# A minibinder against peptide deformylase

The binder covers a surface of Actinomycetota peptide deformylase formed by a stretch near the N terminus, a strand from the middle of the chain, and a run of helix, loop and strand near the C terminus. Exposed backbone and charged groups sit there beside nonpolar side chains. All structures and binding outcomes here are computed predictions, not measurements.

Target: MITAPDPVLSAICEEVDPADPAVVQLAADLLATMDVSPGCVGLAANQVGVGWRVFCLDVGSHPKTRTCHGRFVLVNPRIEQASRNEKAREGCMSVPDFTGDVKRATRLTVSGRLPISGEMVTFSTDAFEARAIQHEVDHLDGMVFLDRVMSAAAVHRRKVYLD

Starting binder, 87 residues: NAAREARDERRAAHLVRVALGADILDLEDIEILMFLYDYFRPSLTPAQRRRFRRAVRERAREAAREGGLSPRTYRAIERLLDDPRYQ

Each mutant is built on the baseline, the best design so far, and compared with it.

## Helix 1 and the target backbone

Introducing R4Q into the binder raises its predicted affinity for the target. Arg4 only grazes target Ser10, Ala11 and Ile12, whereas Gln4 hydrogen-bonds to the backbone of Ser10 and Ile12. The shorter, neutral amide seems better placed to pair with this exposed main chain. R4Q enters the baseline.

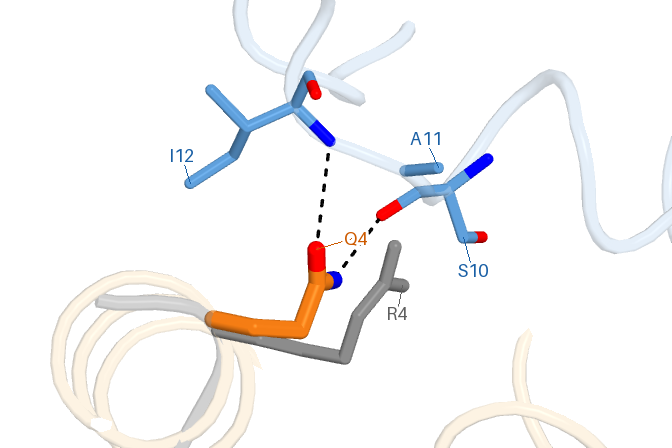
R4Q beside target Ser10, Ala11 and Ile12, with the old side chain gray, the new one orange and target residues blue. These views use one predicted model apiece and draw its polar contacts as dashes; the text counts only contacts that most of the models share.

The H14G variant is predicted to bind worse and is dropped. His14, on helix 1, hydrogen-bonds to the backbone of target Leu146 and Asp147 and rests against Asp147. Glycine keeps none of this, and its flexibility may also weaken the helix.

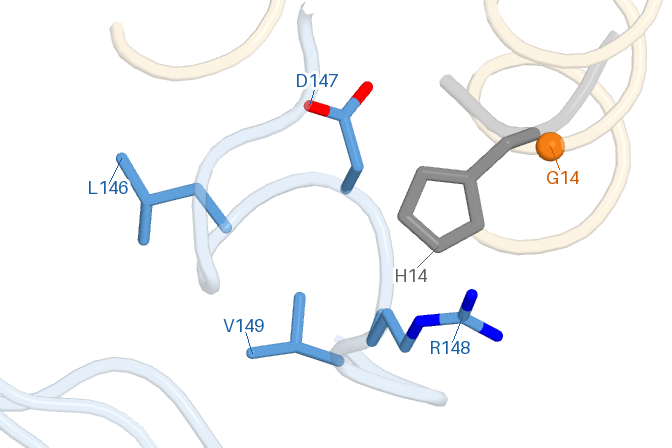
H14G near target Leu146, Asp147, Arg148 and Val149.

Q4R with E58R probably impairs binding, and neither is kept. Restoring Arg4 gives up the backbone bonds to target Ser10 and Ile12, and binder Arg7 stops packing on Gly142. Position 58, in helix 3, has no lasting target contact either way, so the reversal at position 4 is the likelier cause.

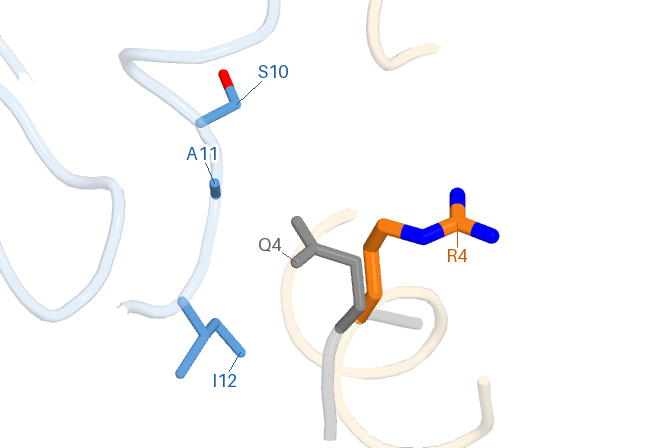
Q4R beside target Ser10, Ala11 and Ile12.

With R72A introduced, the binder's modelled affinity holds steady. Neither side chain at this helix 4 position engages the target, and the baseline keeps Arg72.

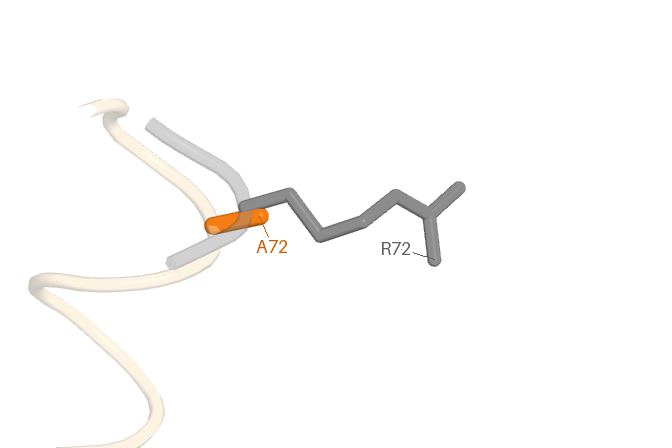
R72A, with no target residue close enough to draw.

## The aromatic side chains of helix 2

F40Y makes predicted binding weaker, so Phe40 stays. Both rings pack on target Val144, Leu146 and Asp147, and tyrosine adds hydrogen bonds to the backbone and side chain of Asp147. The contacts alone do not explain the decline, though the bonds may fail to repay the cost of stripping water from the hydroxyl.

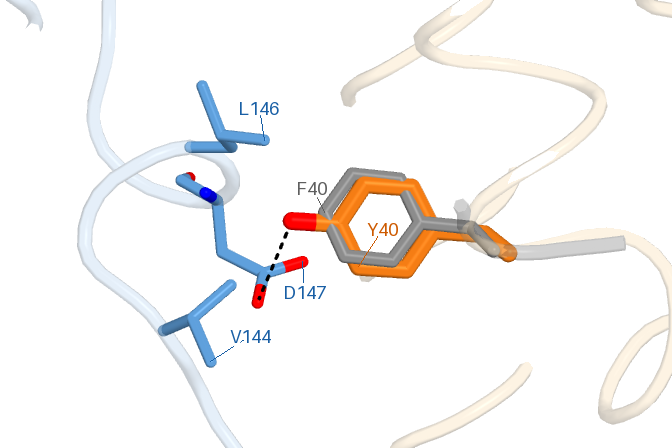
F40Y against target Val144, Leu146 and Asp147.

Following I30V and F35A, the binder is expected to bind about as strongly as before. Position 30 stays clear of the target, Ala35 still packs on target Phe98, and binder Tyr39 gains a hydrogen bond to the Asp97 backbone. The ring at position 35 appears dispensable, but the baseline is unchanged.

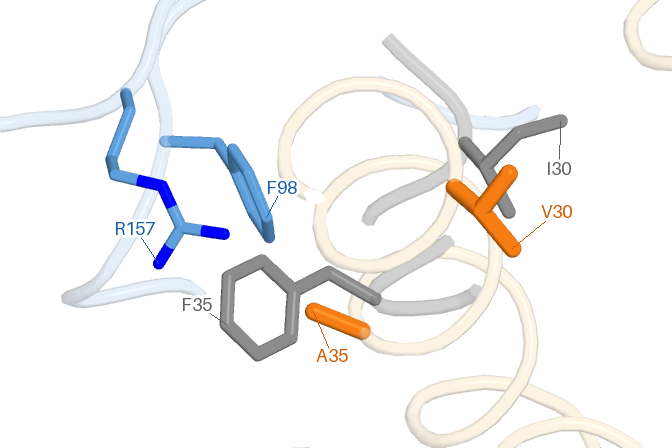
F35A and I30V, with target Phe98 and Arg157.

## Helix 1 from Ser10 to Ser151

Introducing H14R lowers the predicted affinity, and His14 is retained. Arginine keeps the bond to the target Asp147 backbone but loses the Leu146 bond and the packing on Asp147. Binder Phe35 gains contact with Leu146, while Gln4 loses its Ile12 bond and Arg7 its packing on Gly142. A long, flexible side chain seems a poor substitute for the compact ring, even beside an acidic residue.

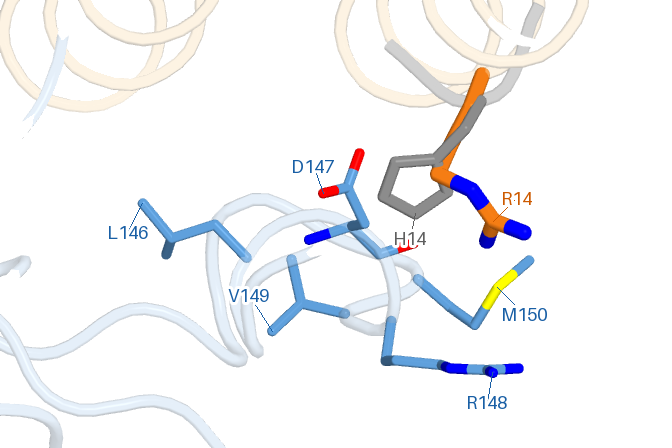
H14R near target residues Leu146 to Met150.

The V18L variant is predicted to bind better and becomes the baseline. Val18 packs on target Ser151 and Ala152, Leu18 only on Ser151, and binder Pro42 loses touch with Pro5. These contacts do not account for the gain. Leucine's greater preference for helices may contribute.

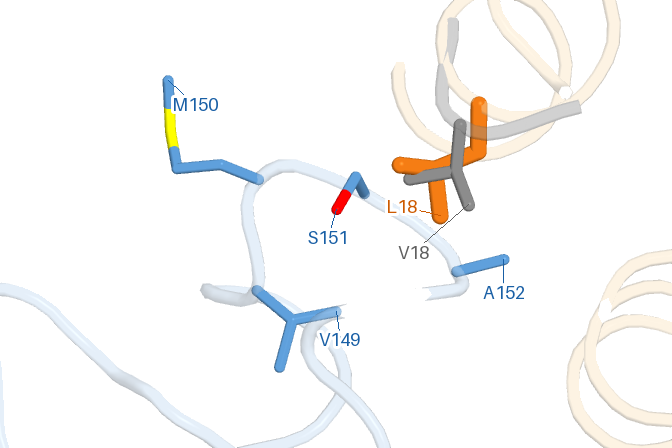
V18L beside target Val149, Met150, Ser151 and Ala152.

R7L with L18W probably impairs binding severely, and both are discarded. Leu7 packs on target Gly142 and Met143 but cannot make arginine's hydrogen bonds to the backbone of Ser10, Asp141 and Gly142. Trp18 spreads over Val149, Met150 and Ser151 and bonds to the Met150 backbone, while binder His14 loses its Leu146 bond and its packing on Asp147. Lost polar contacts, crowding by tryptophan, or both could be responsible.

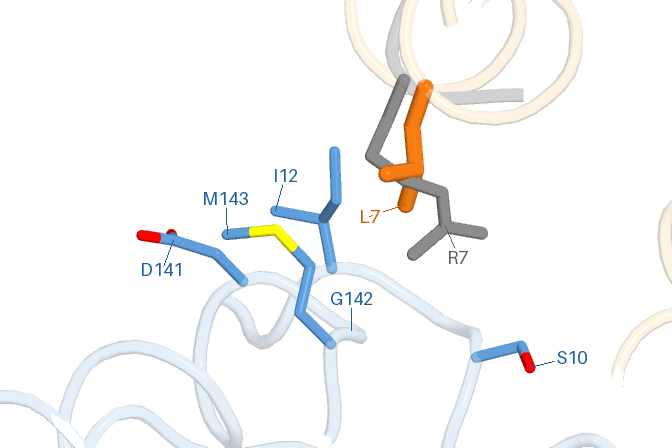
R7L near target Ser10, Asp141, Gly142 and Met143.

With R11A and Y39F introduced, the computed affinity falls, so neither is adopted. Ala11 gives up arginine's salt bridge with target Asp147 and its hydrogen bonds to Ser10 and the Gly142 backbone. Binder Arg7 picks up a bridge to Asp147 but lets go of Asp141 and Met143. On helix 2, Phe39 keeps tyrosine's packing except on Pro5. Losing Arg11 looks the larger change, though it is not tested alone.

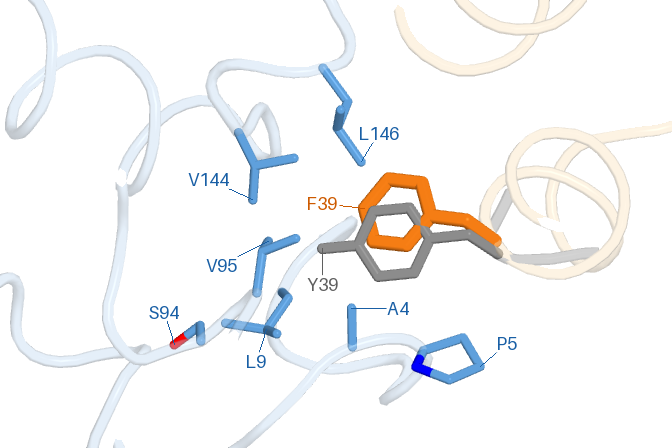
Y39F among target Ala4, Pro5, Val144 and Leu146.

## The nonpolar face of helix 2

I32A with L33M makes predicted binding no different, and the baseline stands. Ala32 loses isoleucine's packing on target Phe98, Ala152 and Val155, and Met33 only brushes Ala152, where leucine packed. Binder Glu31 also loses its salt bridge with Arg157. Binder Leu18, Phe35 and Tyr39 find new contacts with Val149, Arg157 and Val95 respectively, which may compensate, although Tyr39 leaves Pro5 and Val144.

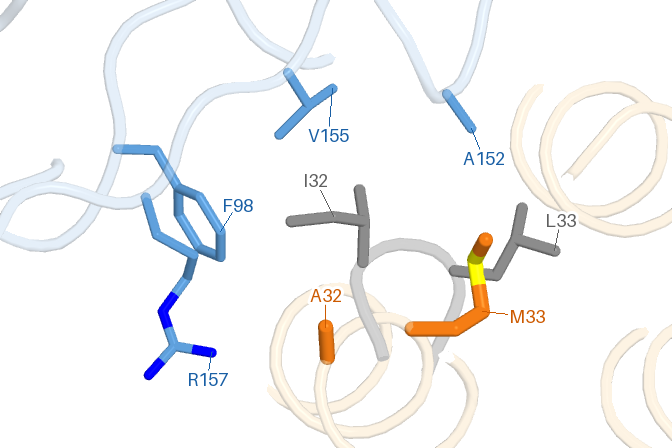
I32A and L33M near target Phe98, Ala152, Val155 and Arg157.

Following F35V and Y39I, the binder is predicted to bind more strongly, and both join the baseline. Val35 keeps the contact with target Phe98 but not Leu146. Ile39 only skims Ala4, Pro5 and Leu146, where tyrosine packed. Meanwhile binder Leu36 gains packing on Val155, and Pro42 on Pro5. Removing the rings may let the helix settle better, but neither replacement can be credited alone.

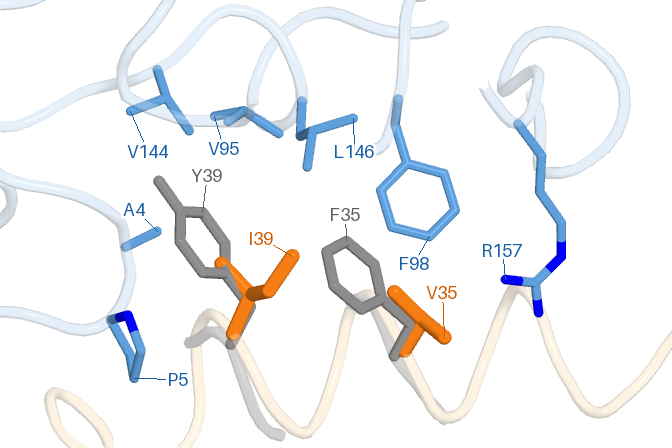
Y39I and F35V, with target Ala4, Pro5, Phe98 and Leu146.

Introducing A22V and L36I raises the expected affinity, and both are carried forward. Val22, in a binder loop, lightly touches target Ala152, where alanine made no lasting contact. Ile36 meets Leu146 and Val155 more faintly than leucine did, and binder His14 and Leu33 lose packing on Val149 and Ala152 respectively. The contacts leave this gain unexplained.

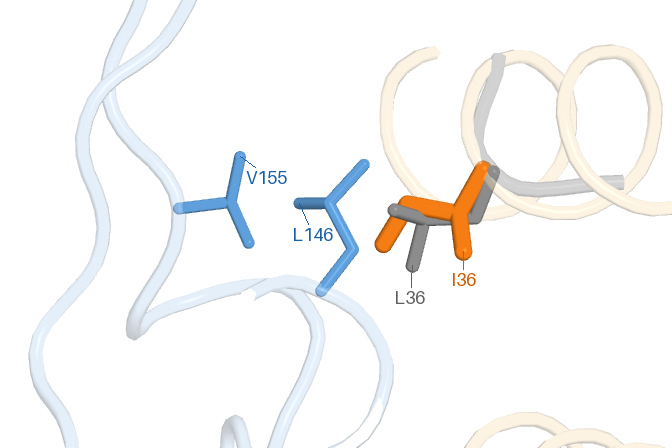
L36I beside target Leu146 and Val155.

## Around Leu146 and Asp147 and toward the edges

The Q4W and H14Y variant is predicted to bind far worse and is dropped. Trp4 packs on target Ala11 and Ile12 in place of glutamine's backbone bonds. Tyr14 still packs on Asp147 and bonds to the Leu146 backbone, but trades the Asp147 backbone bond for one to Val149. Both replacements disturb backbone pairing that earlier mutants suggest is valuable, and their shares of the loss cannot be separated.

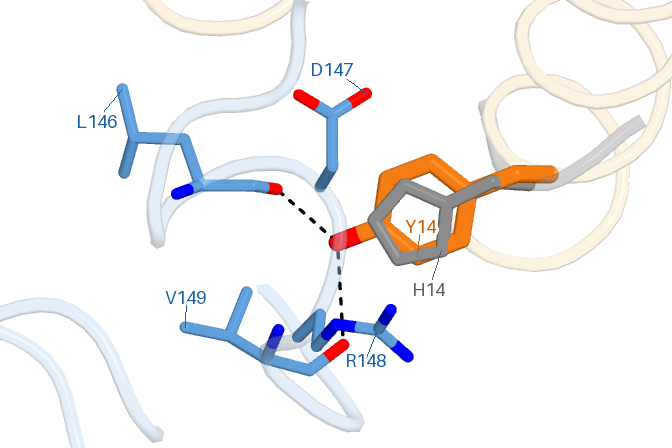
H14Y near target Leu146, Asp147, Arg148 and Val149.

G21T probably makes no difference to binding. Neither residue at this position, at the end of helix 1, holds a contact with the target, and Gly21 stays.

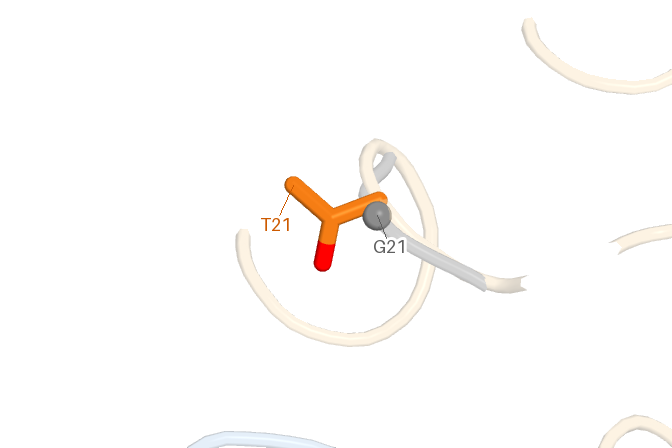
G21T, with no target residue near enough to show.

With E31R and F40Y introduced, the predicted affinity falls, and the baseline keeps neither. Arg31 replaces the salt bridge to target Arg157 with a glancing contact between like charges. Tyr40 again hydrogen-bonds to Asp147, and this time loses the packing on Val144. Since F40Y was unfavorable alone, the cost of the charge reversal is uncertain.

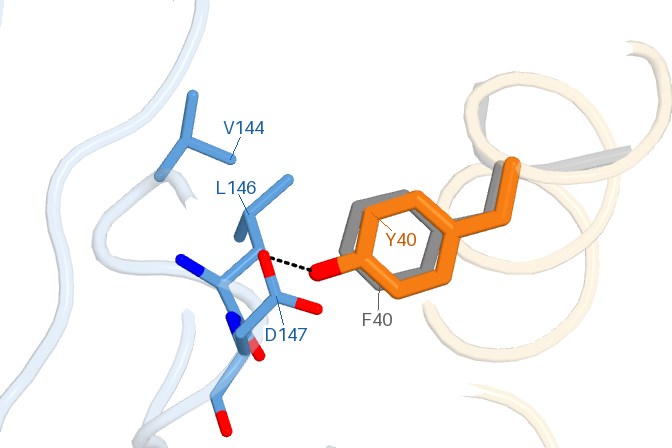
F40Y beside target Val144, Leu146 and Asp147.

## The complex as a whole

The best design carries R4Q, V18L, A22V, F35V, L36I and Y39I. It is predicted to bind far better than the starting binder, with a confidently modelled interface.

Final binder: NAAQEARDERRAAHLVRLALGVDILDLEDIEILMVIYDIFRPSLTPAQRRRFRRAVRERAREAAREGGLSPRTYRAIERLLDDPRYQ

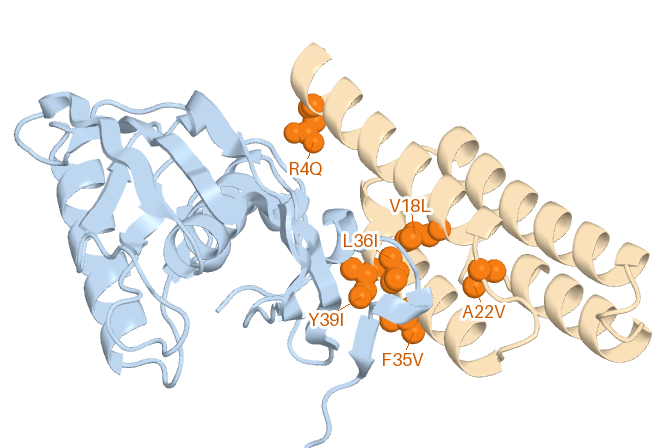
The final complex, with the target pale blue, the binder pale orange and side chains that differ from the start as orange spheres.

## What the target wants

On binder helix 1, the predictions favor polar side chains that pair with exposed target backbone: Gln4 for Ser10 and Ile12, and His14 for Leu146 and Asp147. Arg7 and Arg11 bond to Ser10 and Gly142, and Arg11 also bridges to Asp147. Both look worth keeping, though each was replaced only alongside another change. Leucine is preferred to valine at position 18, against Ser151.

On helix 2, the predictions favor Phe40 over target Val144, Leu146 and Asp147, and medium aliphatic side chains at positions 35, 36 and 39, with Val22 in the preceding loop. Support for those four comes from paired replacements. Binder Glu28 and Glu31 complement target Arg157, although the Glu31 bridge and the packing of Ile32 appear replaceable.

The predictions argue against a hydroxyl on the ring at position 40, glycine or arginine at 14, and arginine at 4. Mutants bringing larger aromatics onto helix 1 fare worst, and extra contacts alone are no reliable sign of stronger predicted binding.